Student: The target is a putative pre-16S rRNA nuclease from Ralstonia pickettii.

Target sequence: MPEPARPATASVPVEGTLLAFDYGEKRIGVALGNTVSRSARALETIPNRSVDFRFAQISRLVGEWQPVGFVVGMPVHPDGEEQPMIKLAKRFGNQLLGRYGLPVTWVDERYSSIAAQDAGASDDVLDAEAARIILQQFFDEHA

Starting minibinder: SRRFDRLFSRLERGRKELLRQIFPEVTEAERNEIFYLARDRVLAEFAREGRSFEGLTYPEFRADRVDAMFAEKDELLARQQ

A model of the two together, with the target as the first chain:
């Protein structure tokens, strides 16, 4: 069996666990998935208090799950009010890349919040479910 | 210290690619400034806190350096405004 061109190629997926994030100013939804099963599940919601607090929690999850990469939702691009959220999500993903040295893939969030919103769930459940939808979209797009 | 030099050399070897990826909105000159000011910030913090680089793993070192680089970027952009 030929050895994959790992880790030299971004186009050959590294098999393993992914952590996905729905980044918000107040809360960060987290989902977990595996590139082999290609299924996502909601994991938890992290309060987005301070840089130190959020990354202490993410470092705990990185230690527990040993991800091979990250997926970050890119907010829907409506009116100008959401440009700051796009910049914040990009900063967050760049912090993940910088801190952990793992690849970050961006996913357009066009439908993630609509489905969770209609479910009538609490904010914590909505954020973690939005992250699950983001990760499942990633799997669907990279089949 | 010798430990710091080894850890820093490892981060420095990949700095151009890393900084272009995490700070695409600034110039190469600004990336270079951020990188070395962040080095100075981390050295000052360790000295102030009495922390040693002995026993520090590369992931721990990298996290501190990246945090410092984001802080230095924020300060650099604030000075321009």

Tutor: Every structure and every effect on binding here comes from computation, not from experiment.

Student: The first round is Q80R, at the end of the binder's third helix, where Q80 has no lasting target contact. Which direction does predicted binding move?

Tutor: Nowhere; it stays about flat. R80 finds no partner either, so the starting design remains the baseline.

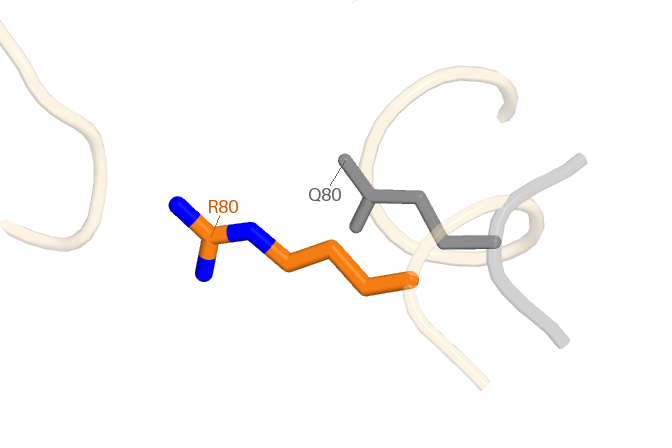
Q80R with no target residue near enough to draw; in close-ups, old side chains are gray, new ones orange and target residues blue. These views use one predicted model apiece and draw its polar contacts as dashes; a bond that most other predictions lack is treated as absent in the text.

Student: Q21, in the first helix, rests against the target's L97. Does Q21Y retain, exceed or fall short of the baseline's predicted binding?

Tutor: It falls short. The tyrosine keeps L97 and also reaches the target's A5, so the contacts don't explain the drop.

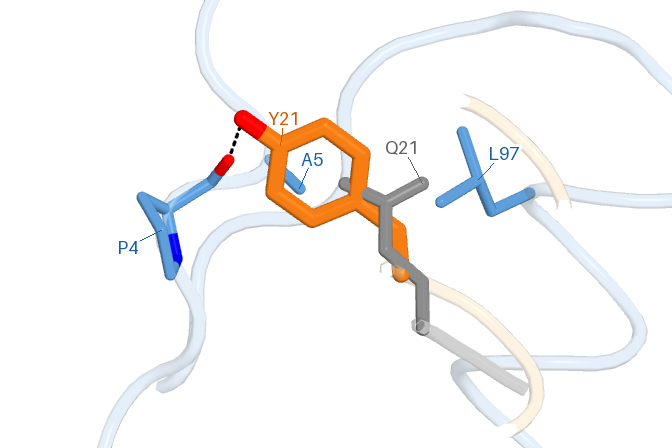
Q21Y with target residues P4, A5 and L97.

Student: P59, in the third helix, makes no steady contact with the target. Would P59E make the binder better?

Tutor: Probably not; it looks far worse, and the complex can no longer be modelled with confidence. Proline restricts the backbone and often suits the start of a helix, so its role may be structural.

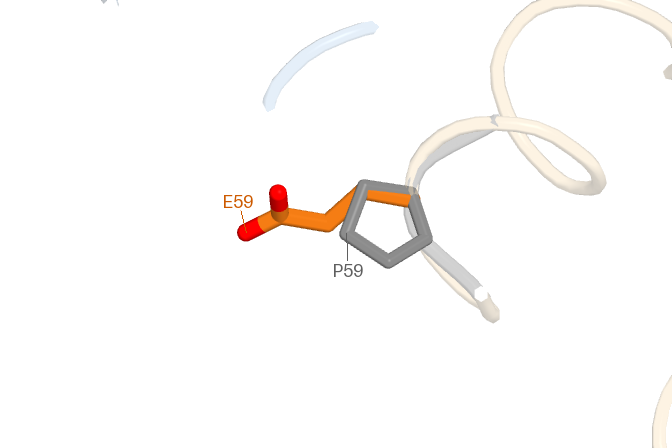
P59E overlaid on the baseline pose, with no target residue near enough to draw.

Student: The binder's R62 hydrogen-bonds to the backbone of the target's G98. Would R62L be preferred over the baseline?

Tutor: No, the baseline is predicted to bind far better, and the variant's placement is uncertain. A leucine side chain cannot donate that hydrogen bond, which probably matters.

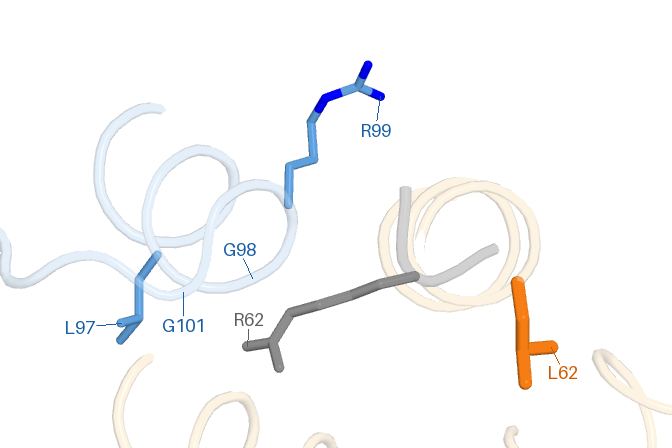
R62L overlaid on the baseline pose, with target residues L97, G98, R99 and G101.

Student: D74, farther along the third helix, forms a salt bridge with the target's R91. Which way does D74Q move predicted binding?

Tutor: Sharply downward, with no reliable binding arrangement. Glutamine is both neutral and longer, so it likely gives up the attraction to R91 and the aspartate's fit.

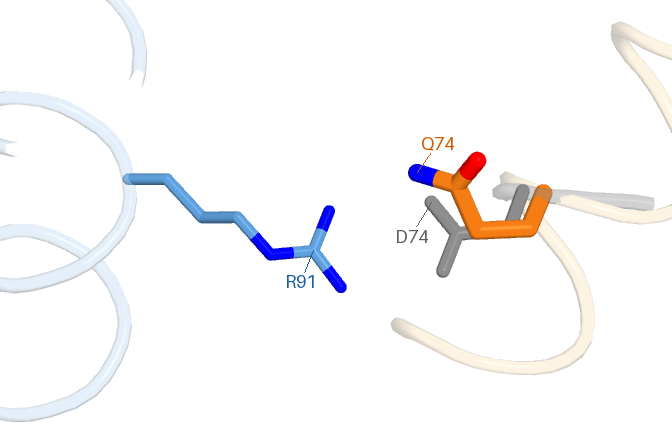
D74Q overlaid on the baseline pose, with target residue R91.

Student: The binder's L77 has no stable contact with the target. Does L77E match, beat or trail the baseline?

Tutor: It beats it in the prediction and becomes the new baseline. E77 makes no steady contact either, but the binder's K73 no longer sits close to the target's like-charged R91. The glutamate may draw that lysine away, easing the repulsion.

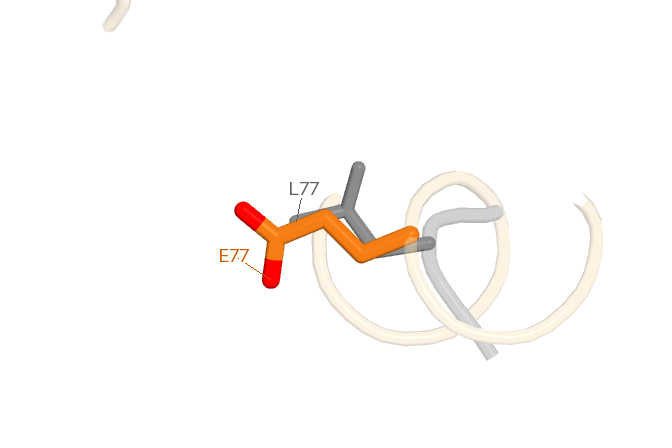
L77E, with no target residue near enough to draw.

Student: Take Q21Y with D74R, changing the residues that meet the target's L97 and R91. Would that improve the binder?

Tutor: Probably not; it looks far worse, with no dependable pose. Arginine at 74 would face another positive charge, but Q21Y was already unfavorable alone, so both may contribute.

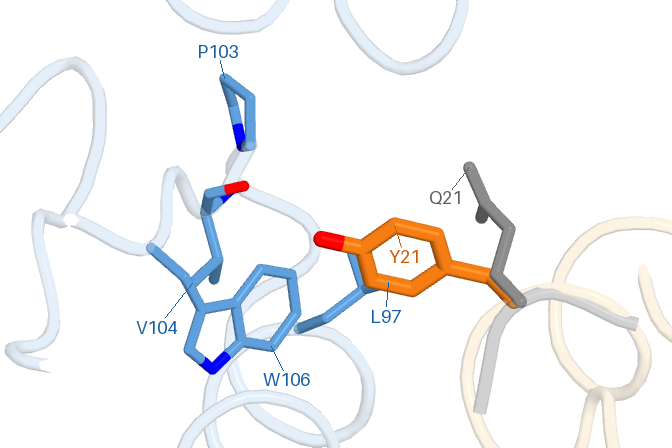
Q21Y from the double mutant, overlaid on the baseline pose, with target residues L97, P103, V104 and W106.

Student: In the third helix, V66 lies against the target's G98 and R99, and F70 against its R91, N94 and Q95. Would V66H with F70R be preferred?

Tutor: No, the baseline is expected to bind far better, and this variant cannot be placed confidently. Histidine may crowd the target's helix, while arginine swaps an aromatic face for positive charge near R91. Their effects can't be separated.

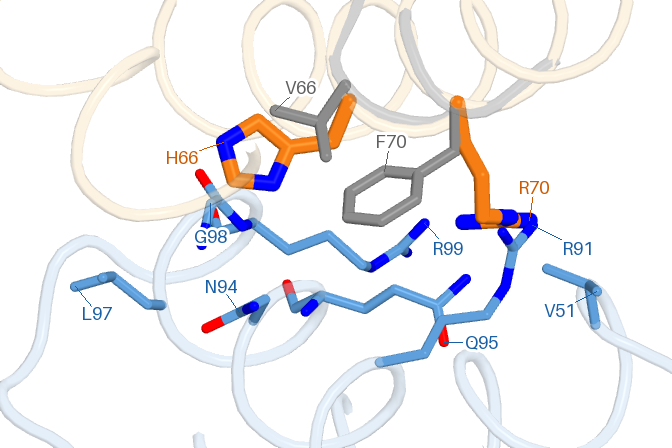
V66H and F70R overlaid on the baseline pose, with target residues V51, R91, N94, Q95, L97, G98 and R99.

Student: R62 bonds to the target's G98 backbone, and its neighbor A63 only grazes the target's R99. Where does predicted binding go with R62M and A63I?

Tutor: Far downward, leaving the pose in doubt. Methionine, like leucine, lacks arginine's hydrogen-bond donors. That could be enough, although the bulkier isoleucine may hurt too.

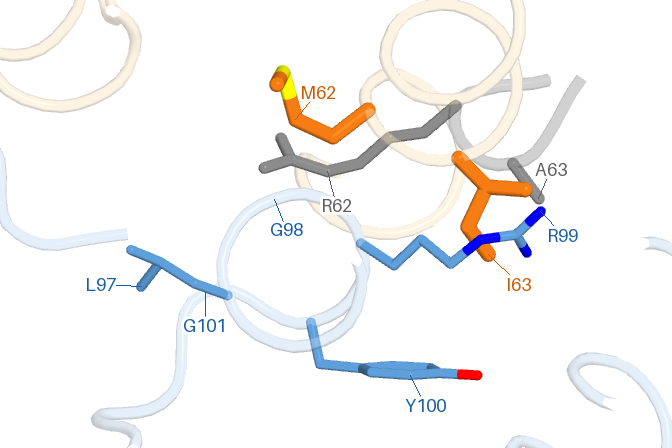
R62M and A63I with target residues L97, G98, R99, Y100 and G101.

Student: R62I with F70E changes that same hydrogen-bond donor and the ring lying across the target's R91, N94 and Q95. Does the pair retain, exceed or fall short of the baseline?

Tutor: It falls far short in the prediction, and no trustworthy complex emerges. Glutamate might seem to suit R91, but it cannot replace the ring's broad surface. Since R62 also goes, F70's own importance remains an inference.

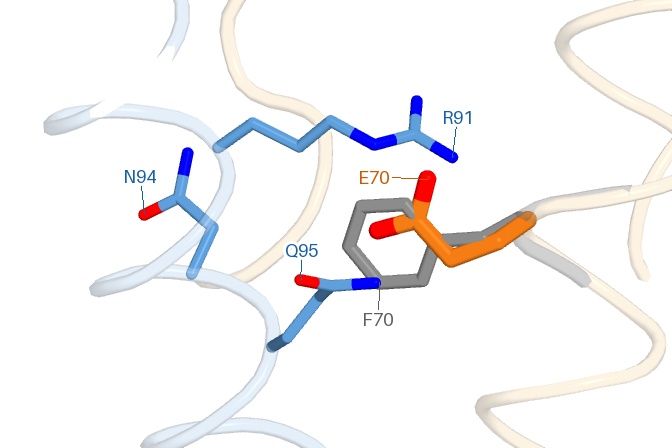
F70E from the double mutant, overlaid on the baseline pose, with target residues R91, N94 and Q95.

Student: Would V66S alone, at the position against the target's G98 and R99, make the binder better?

Tutor: Probably not; it looks about unchanged and isn't kept. Serine holds the same contacts, while the binder's L18 now meets the target's L97, and R62 and A63 settle against its R99. Closer packing may offset the lost hydrophobic surface.

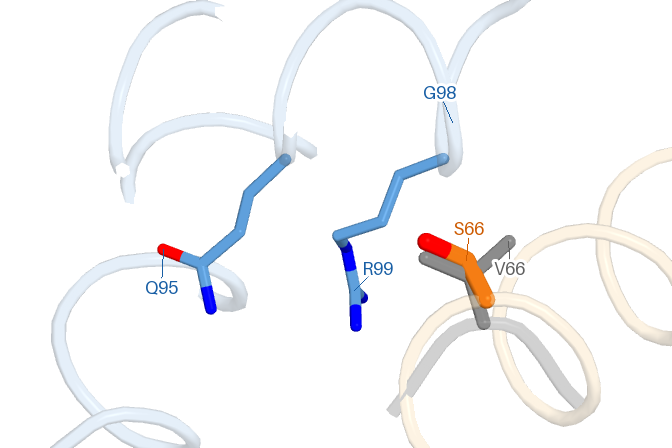
V66S with target residues Q95, G98 and R99.

Student: I22, in the first helix, touches the target's N94 and L97 and makes a backbone hydrogen bond to N94. A63 brushes the target's R99. Would I22F with A63S be preferred?

Tutor: No, the baseline is predicted to bind far better, and the variant has no convincing pose. The larger ring may displace that backbone bond, but neither mutation is tried alone.

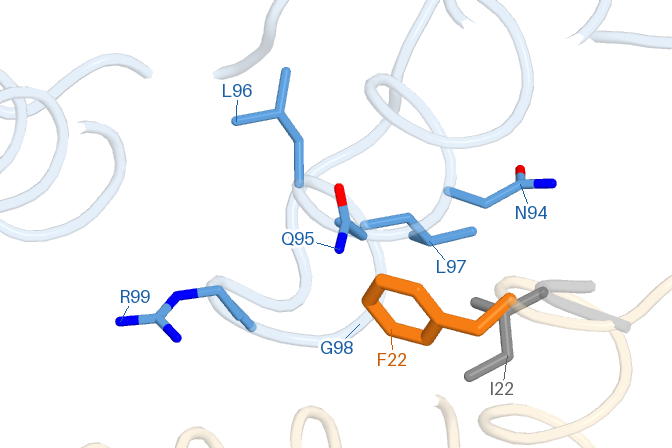
I22F from the double mutant, overlaid on the baseline pose, with target residues N94, Q95, L96, L97, G98 and R99.

Student: Back to D74 and its salt bridge with the target's R91. Which direction does D74E take predicted binding?

Tutor: Downward. The bridge survives, so the contacts alone don't account for it; perhaps the longer side chain pairs less comfortably. It suffers less than glutamine did, which suggests that both charge and length matter.

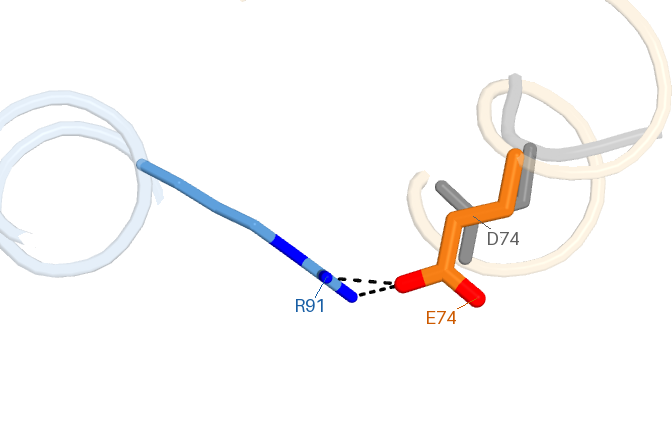
D74E with target residue R91.

Student: The binder's K73 now has no steady target contact. Does K73E equal, exceed or fall below the baseline?

Tutor: It exceeds it in predicted binding and is carried forward with L77E. E73 forms a salt bridge with the target's R91, and E77 gains one with the target's K87. An acidic stretch of helix plausibly complements this basic patch.

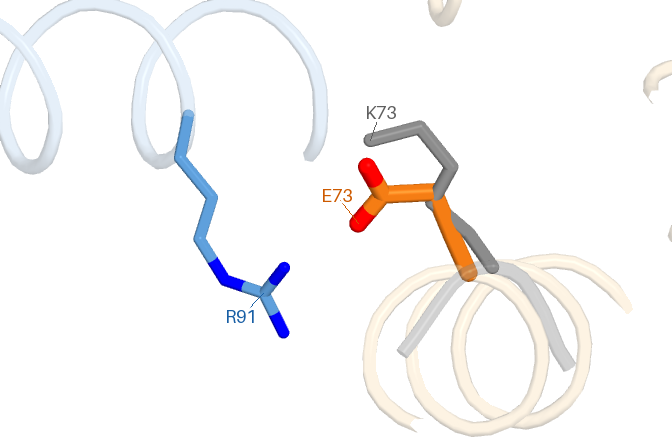
K73E with target residue R91.

Student: L18, in the first helix, just skims the target's G98, and V66 sits against G98 and R99. Would L18Y with V66I be an improvement?

Tutor: Probably not; it looks far worse, and the docking becomes uncertain. Glycine lets a partner approach closely, so enlarging either residue could push the helices apart. Which one is responsible is unknown.

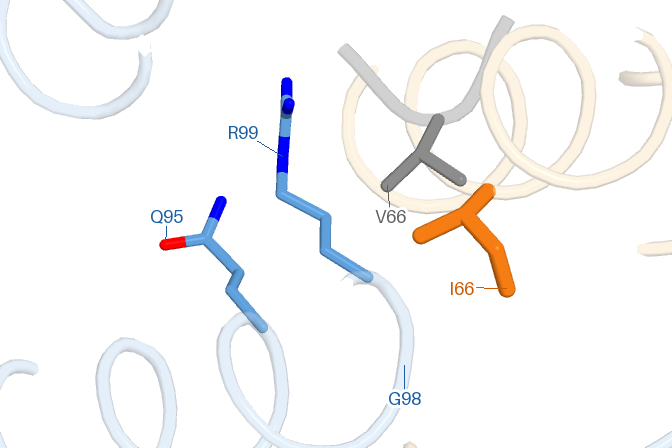
V66I from the double mutant, with target residues Q95, G98 and R99.

Student: The binder's R65 has no lasting target contact, while V66 meets the target's G98 and R99. Would R65Y with V66S be preferred?

Tutor: Yes, it is predicted to bind better, and both mutations join the baseline. Y65 makes no steady contact, but S66 keeps valine's contacts and hydrogen-bonds to the backbone of the target's R99. The binder's R62 adds a hydrogen bond to the target's L97 backbone and leans on R99. A closer fit seems likely. Still, V66S alone was neutral on an earlier baseline and R65Y is never tried alone, so the credit goes to the pair.

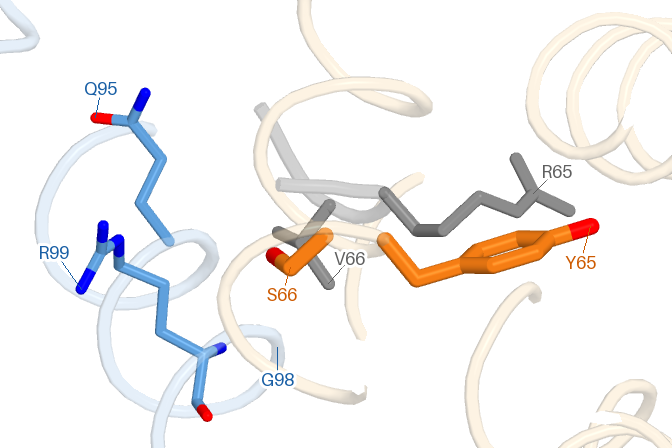
V66S and R65Y with target residues Q95, G98 and R99.

Student: L11, in the first helix, has no steady target contact. Which way does predicted binding move with L11F?

Tutor: It stays about level, so the baseline stands. F11 doesn't engage the target, and a new contact between the binder's L18 and the target's L97 brings no evident gain.

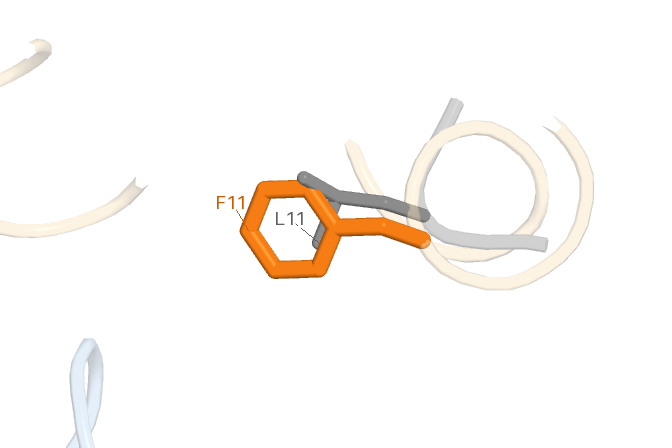
L11F, with no target residue near enough to draw.

Student: Neither L11 nor Q80 holds a contact with the target. Does L11F with Q80R retain, exceed or fall short of the baseline's predicted binding?

Tutor: It roughly retains it, and neither is kept. The binder's L18 again meets the target's L97, but both new side chains stay out of the interface, consistent with their separate results.

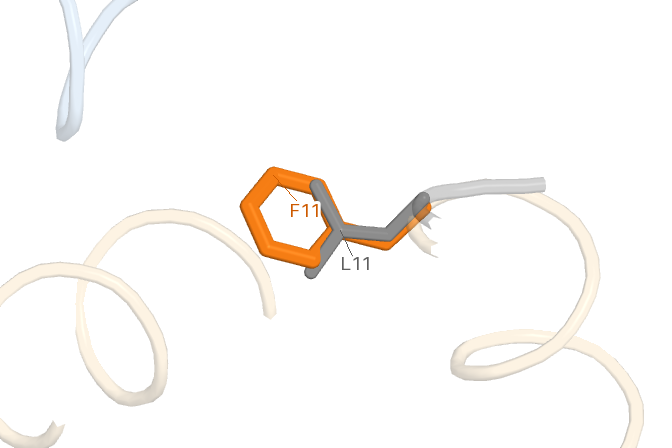
L11F from the double mutant, with no target residue near enough to draw.

Student: D67, in the third helix, forms a salt bridge with the target's R99 but sits near its like-charged D52. Would D67N make the binder better?

Tutor: Probably not; it looks worse. N67 only brushes the target's V51, D52 and R99, and the binder's A63 loses its contact with R99. The bridge seems worth more than relief from the repulsion.

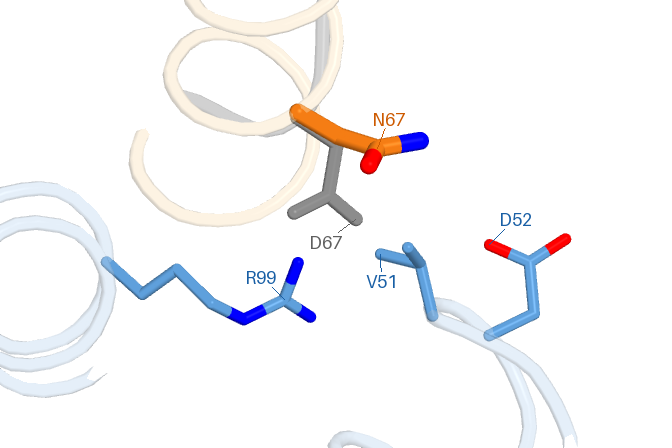
D67N with target residues V51, D52 and R99.

Student: Which design comes out best overall?

Tutor: The one carrying R65Y, V66S, K73E and L77E. It is predicted to bind far better than the start, with a confidently modelled interface.

Final sequence: SRRFDRLFSRLERGRKELLRQIFPEVTEAERNEIFYLARDRVLAEFAREGRSFEGLTYPEFRADYSDAMFAEEDELEARQQ

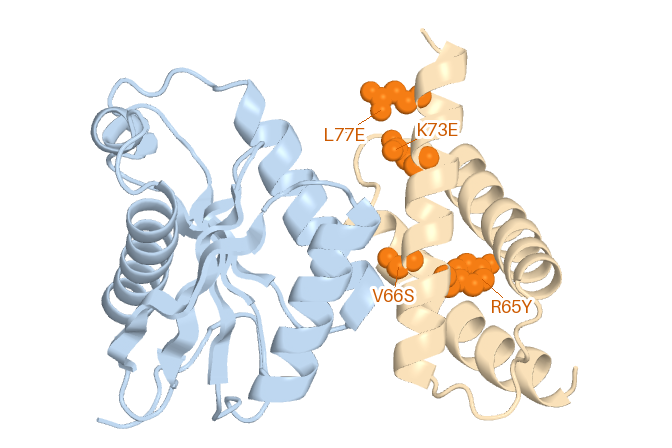
The final complex, with the target pale blue, the binder pale orange and the side chains that differ from the start as orange spheres.

Student: So what does this target want from a binder?

Tutor: The predictions favor a close fit along the target's helix from R91 to R99, with acidic partners for both arginines. Facing R91, they favor aspartate at binder position 74 and glutamate at 73. Glutamate at 77 also helps, perhaps indirectly, since its bridge to the target's K87 is not a steady feature of the final model. Facing R99, they favor keeping D67.

Between those charges, the binder's F70 covers the target's R91, N94 and Q95, and a small residue at 66 fits against G98 and R99, best as serine alongside Y65. R62 supplies hydrogen bonds to the target's L97 and G98 backbone, with A63 beside R99. From the first helix, Q21 and I22 rest on the target's L97, and I22 also bonds to N94 through its backbone.

The predictions argue against nonpolar replacements for R62, lengthening or neutralizing D74, neutralizing D67, tyrosine at 21 and glutamate in place of P59. Less certainly, because the evidence comes largely from paired mutations, they disfavor positive charge facing R91, losing the ring at 70 and extra bulk at 18, 22, 63 or 66.